Side-chain swaps in a nanobody designed against a Pedobacter lipocalin-like protein

The target was a lipocalin-like domain-containing protein from Pedobacter, possibly a single domain of it.

Target sequence: MAFVALLFIACNGISQNNITGTYVNHASSEFSVADDTLIVEHDKDHNYLIHRTTKFQVIDEAGKKGRPQHETEEWKAVFDEGSQSMTENRKGRIISFDLTKGILTLENSTYQRIN

Starting nanobody, numbered sequentially along the chain rather than by an antibody scheme: QVQLVESGGGLVQAGDSLRLSCAASGRTSSIEEMAWFRQAPGKEREFVAAIRWSDGTTYYADSVRGRFTISKDNAKNTVNLRMNSLKSEDTAIYYCAAADRDLIKLFGFPNFWDYWGQGTQVTVSS

Co-folded model of the target and the binder:
Amino acid sequence: MAFVALLFIACNGISQNNITGTYVNHASSEFSVADDTLIVEHDKDHNYLIHRTTKFQVIDEAGKKGRPQHETEEWKAVFDEGSQSMTENRKGRIISFDLTKGILTLENSTYQRIN
Amino acid sequence: QVQLVESGGGLVQAGDSLRLSCAASGRTSSIEEMAWFRQAPGKEREFVAAIRWSDGTTYYADSVRGRFTISKDNAKNTVNLRMNSLKSEDTAIYYCAAADRDLIKLFGFPNFWDYWGQGTQVTVSS
Repeated sequence: MAFVALLFIACNGISQNNITGTYVNHASSEFSVADDTLIVEHDKDHNYLIHRTTKFQVIDEAGKKGRPQHETEEWKAVFDEGSQSMTENRKGRIISFDLTKGILTLENSTYQRIN
Repeated sequence: QVQLVESGGGLVQAGDSLRLSCAASGRTSSIEEMAWFRQAPGKEREFVAAIRWSDGTTYYADSVRGRFTISKDNAKNTVNLRMNSLKSEDTAIYYCAAADRDLIKLFGFPNFWDYWGQGTQVTVSS
């Protein structure tokens, strides 16, 4: 008889359905280069905290990158299991998750999970 | 909350001109910047043009500089995009966006814009 214990161990990973983690987006344009990081942290019940850090360098007209700069934001959001999405409390932006691909989508911009 | 509605899209021939409008409603006094983005099928949303509300400073993607003009009408809370010398490469859904903070040079990236319209289709045939 083959082992059935695998089902229970694998189900533990699925039962920890967990959108927490660090999600990153890297982008460049003629105006700047930016690394945007969203850290999704569970608070309680369906409430989450999202810590945004944007690190960027402005590109001047000669194509030279300026000094590194950064900005931060702190959001609260309520996760809806049915839609796999949340609405953040500052501006009502929609954040959705594709856990099978490890992707967070902020409105129409995608971030890749790295942990 | 701010709501944006685009209009003016359509089917045109290469070389033609077209004018898009975006009307903002709701909590519009907080808007500091507005922009146009576009998205062709299978591509990511890309920056087209932006305008700072306070002083009218404009910015353009290199691909549209000299052909497109962004302008604003403060009294109607609208932003317009006049598109001249249209090319087949300009075919896309055009999206209006707004931000309630100064984005500085981050305006080129969609993920820093706070509010979006549902888009208007522009199709340029040869």

All structures and binding outcomes described here were computed, and none was measured in an assay.

1. Following F109W, in the nanobody's CDR3 loop, the predicted complex was far less stable than that of the starting design, which remained the current lead. F109 had rested against target residues A27, S28, S29, S32 and A34. The mutant could not be placed with confidence, but these small residues probably formed a site that fitted a phenyl ring and not the larger indole.

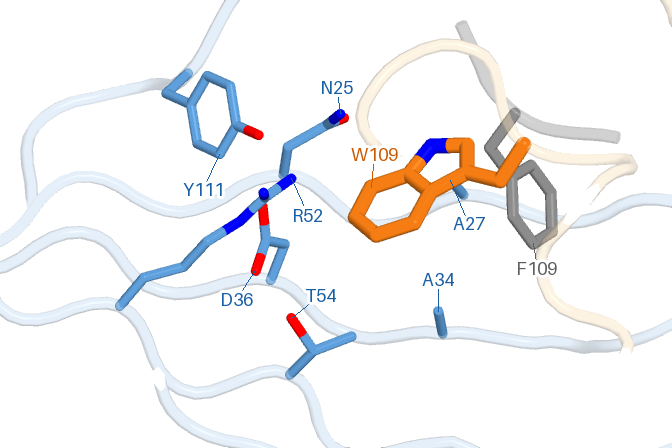
The F109W swap near target A27 and A34, with the old side chain in gray, the new one in orange and target residues in blue. Throughout, dashed lines are the polar contacts of just the one model drawn; some don't hold up in repeat predictions, and the text doesn't count them.

2. By the model's reckoning, the N111Y mutant, also in CDR3, was a much weaker binder than the current lead. N111 had hydrogen-bonded to target D36 and Y111, with backbone hydrogen bonds to target R52 and S109. No reliable pose emerged, and a long aromatic side chain was presumably unable to reproduce the small amide's bonding geometry.

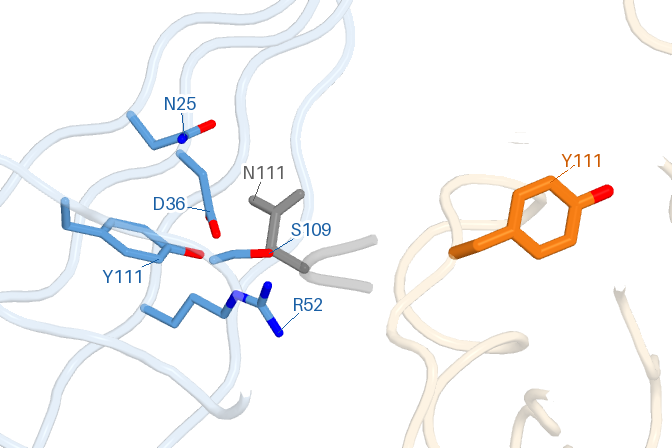
N111Y laid onto the earlier design's pose, with target N25, D36, R52, S109 and Y111.

3. N111D appeared, in the prediction, to impair binding severely, and left the pose uncertain. Aspartate is nearly the same shape as asparagine, so size alone was an unlikely explanation. The swap removed a hydrogen-bond donor and introduced a negative charge where the nanobody had met the acidic target D36.

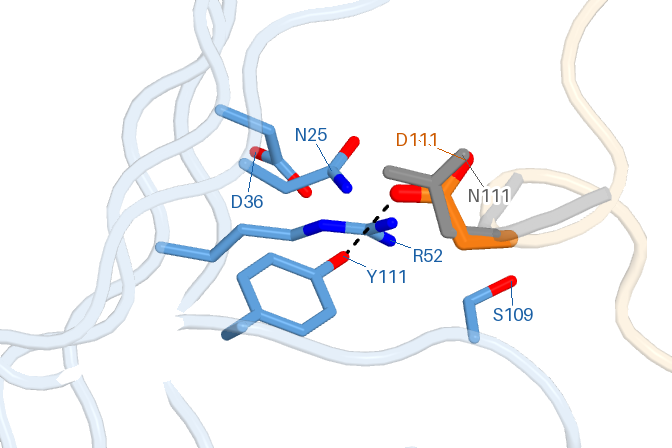
N111D among target N25, D36, R52, S109 and Y111.

4. Following F112T, in CDR3, the modelled complex was much less stable. The F112 ring had lain against target D36, R52 and T54. The mutant's position was unresolved, but a short, polar threonine probably covered too little of this strand surface.

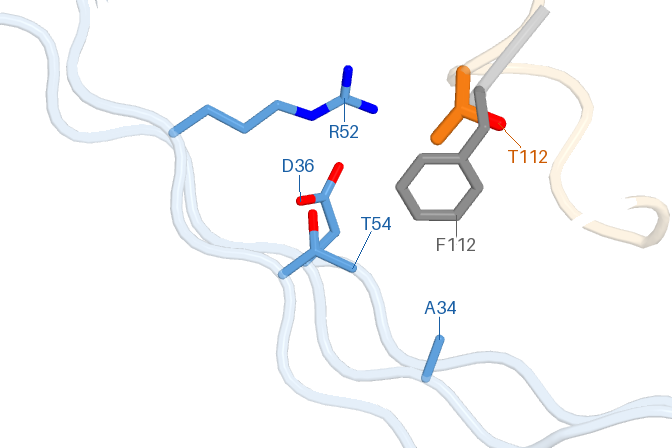
F112T laid onto the earlier design's pose, with target A34, D36, R52 and T54.

5. The model rated the N111L mutant a far weaker binder than the current lead and gave it no dependable pose. Leucine is close to asparagine in size, but its side chain cannot form hydrogen bonds. Burying polar target groups such as D36 without a partner would be costly, which again suggested that the amide itself mattered.

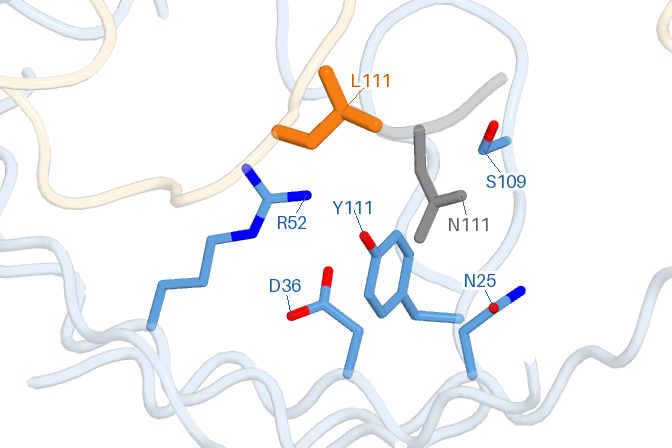
N111L beside target N25, D36, R52, S109 and Y111.

6. L106V and Y115F, both in CDR3, appeared together to impair predicted binding. Nanobody L106 had sat against target T54 and F56, whereas Y115 had only grazed target K91. Valine may have been too short to keep the former contacts, but the pose was uncertain and neither swap was tested alone.

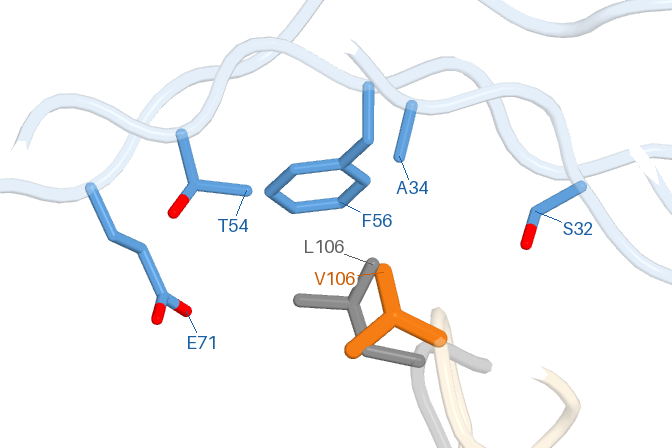
L106V with target S32, A34, T54, F56 and E71.

7. Following F109G and N111G, the computed complex was far less stable and had no well-defined arrangement. The swaps removed both the ring that had lain along target A27 to S29 and the amide bonded to target D36 and Y111. Glycine also makes a loop more flexible, although the separate costs of these changes could not be distinguished.

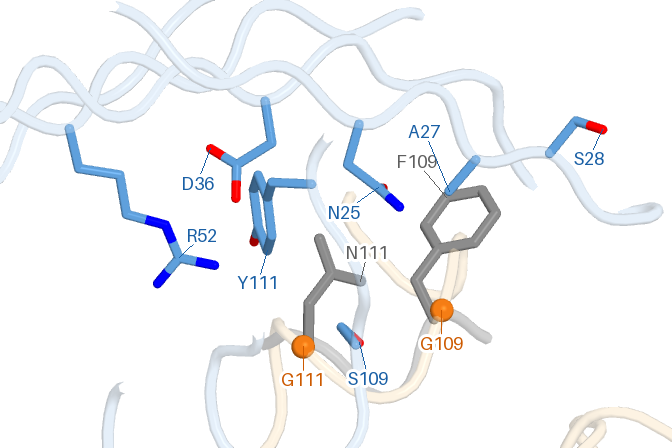
N111G and F109G with target N25, A27, S28, D36, R52, S109 and Y111.

8. By the model's reckoning, the I104L mutant, in CDR3, was a stronger binder, and it became the current lead. I104 had made no consistent contact with the target, whereas L104 reached target F56. Leucine branches one carbon farther from the backbone, which may have brought its methyl groups within range of the aromatic ring.

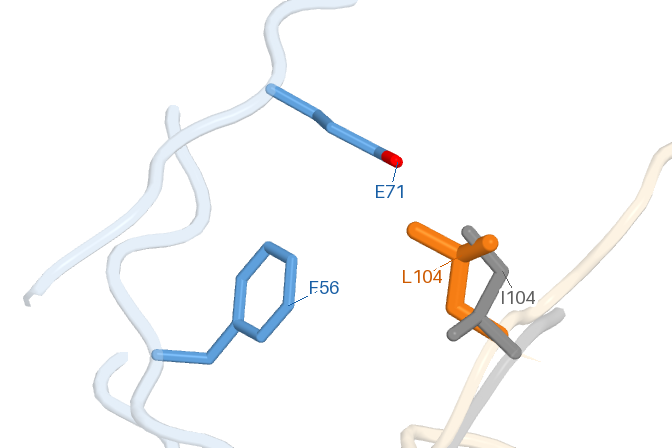
I104L next to target F56 and E71.

9. L106T with F112L appeared to reduce predicted binding, and the pair was not kept. Nanobody T106 still met target F56 but lost T54, while L112 retained target T54 but lost D36 and R52. Both smaller side chains thus covered less of the strands, though either might have accounted for most of the decline.

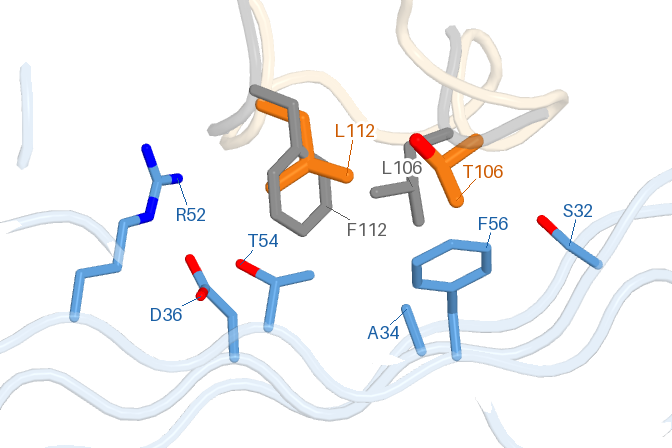
F112L and L106T with target S32, A34, D36, R52, T54 and F56.

10. Following L106Y, the predicted complex was far less stable. Yet Y106 kept the contacts with target T54 and F56 and added a hydrogen bond to target E71, with which nanobody K105 also gained a salt bridge. These contacts did not explain the loss, although a broad, rigid ring may have been hard to accommodate.

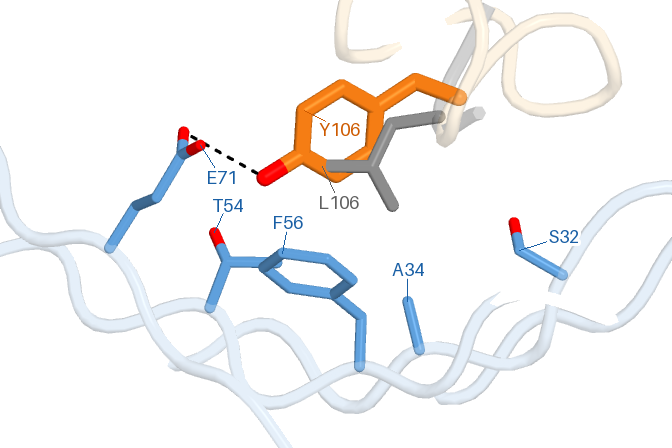
L106Y near target S32, A34, T54, F56 and E71.

11. The model judged the G108A mutant, in CDR3, a stronger binder, making it the current lead with I104L retained. G108 had lacked any lasting target contact, whereas A108 brushed target S29 and F31, and nanobody Q1 came to rest on target K91. The new contacts at position 108 were slight, so the methyl group may also have helped by limiting the loop's flexibility.

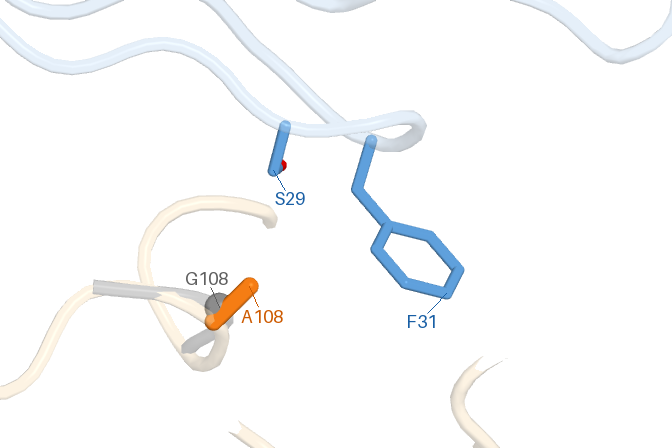
G108A beside target S29 and F31.

12. K105G, in CDR3, appeared to have essentially no effect on predicted binding, and the current lead was unchanged. The lysine's contact with target V58 was lost, but the backbone hydrogen bond to target S32 survived. Elsewhere, Y59 in the nanobody's CDR2 settled against target F31, and Q1 lost its packing with target K91. Position 105 therefore seemed to contribute mainly through its backbone.

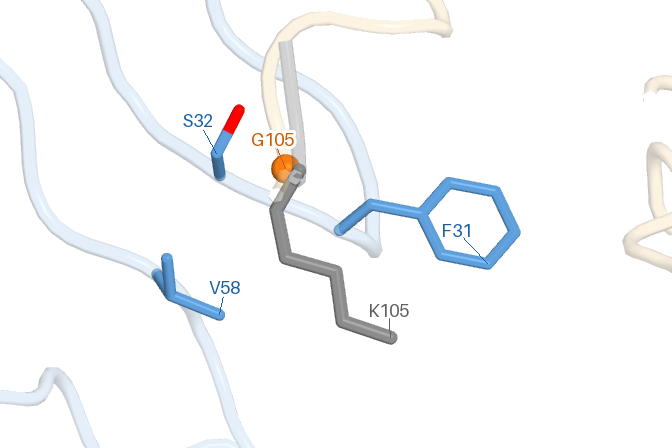
K105G with target F31, S32 and V58.

13. Following R101Y and L104Q, both in CDR3, the modelled complex was about equally stable, and the pair was not carried forward. R101 had formed salt bridges with target E71 and E73 while lying near the like-charged target R52 and K91; Y101 merely skimmed K91. Q104 replaced leucine's now faint contacts with target F56 and E71 by a hydrogen bond to E71, and nanobody Q1 again slipped off K91. Relief of repulsion and the new bond may have offset the lost salt bridges.

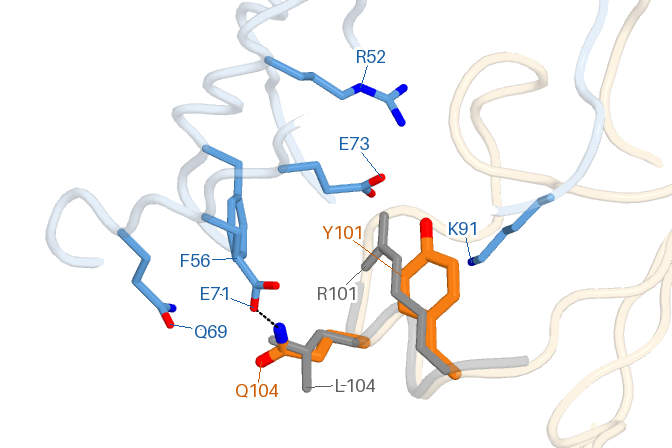
R101Y and L104Q with target R52, F56, Q69, E71, E73 and K91.

14. By the model's reckoning, the P110E mutant, in CDR3, was a weaker binder than the current lead. P110 had only just reached target S109, and E110 made marginal contact with target N108 and S109. Nanobody F109 gained contact with target V33, while Q1 lost a hydrogen bond to the backbone of target R90. These small shifts offered no clear explanation, but proline may have braced the loop between F109 and N111.

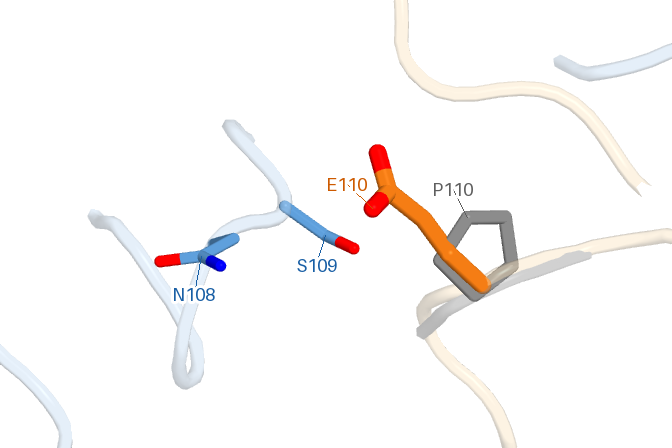
P110E beside target N108 and S109.

15. K105G with L106R appeared to improve predicted binding, and this mutant became the current lead. G105 gave up target V58 but kept its backbone bond to S32, while R106 lost target T54, held F56 and formed a salt bridge with E71. Nanobody Y59 gained contact with target F31, although R101 drew near the like-charged target R93, Q1 lost its packing with K91, and D62 lost a backbone bond to target E30. Since K105G alone had been neutral, the gain probably came from arginine, at least alongside G105. Its flexible chain could lie against the ring while delivering a charge to the glutamate.

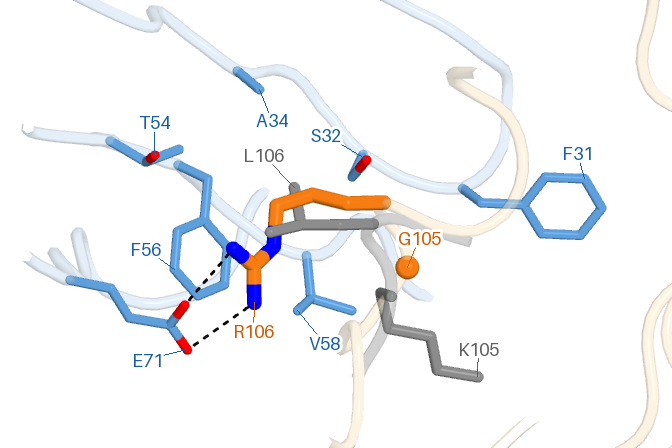
L106R and K105G with target F31, S32, A34, T54, F56, V58 and E71.

The best design overall carried I104L, K105G, L106R and G108A. It had a confidently modelled interface and was predicted to bind far better than the starting nanobody.

Final sequence: QVQLVESGGGLVQAGDSLRLSCAASGRTSSIEEMAWFRQAPGKEREFVAAIRWSDGTTYYADSVRGRFTISKDNAKNTVNLRMNSLKSEDTAIYYCAAADRDLLGRFAFPNFWDYWGQGTQVTVSS

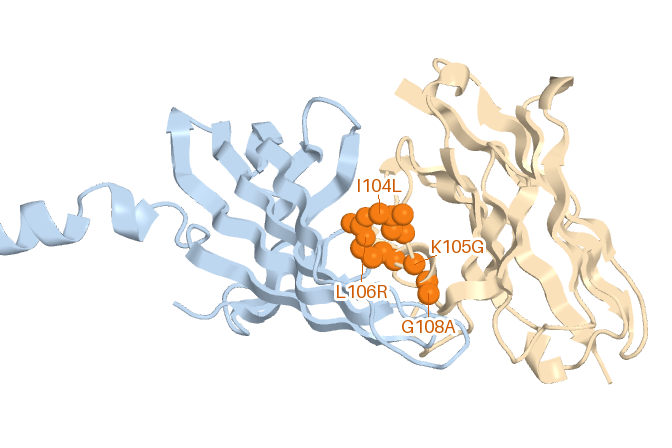
The whole final complex, with the target in pale blue, the nanobody in pale orange and the side chains that differ from the start as orange spheres.

The predictions favored a binder whose CDR3 retained F109, N111 and F112. Position 109 called for a phenyl ring against the small target residues around A27 and A34, and position 112 for a broad ring over target D36, R52 and T54. Position 111 called for a small, neutral amide, which in the final model hydrogen-bonded to target N25 and Y111. Around this core, the predictions favored leucine over isoleucine at 104, alanine over glycine at 108, proline at 110, and a long, flexible cation at 106 spanning target F56 and E71. Position 105 needed only its backbone.

Nanobody F47, Y59 and F107 also met target F31, and D100 and D114 paired with the basic patch at target K91 and R93, although none of these was varied. The predictions argued against enlarging F109, shrinking F112, replacing N111, or placing tyrosine at 106 or glutamate at 110. Short side chains at 106 also fared poorly, though they were tried only alongside other swaps.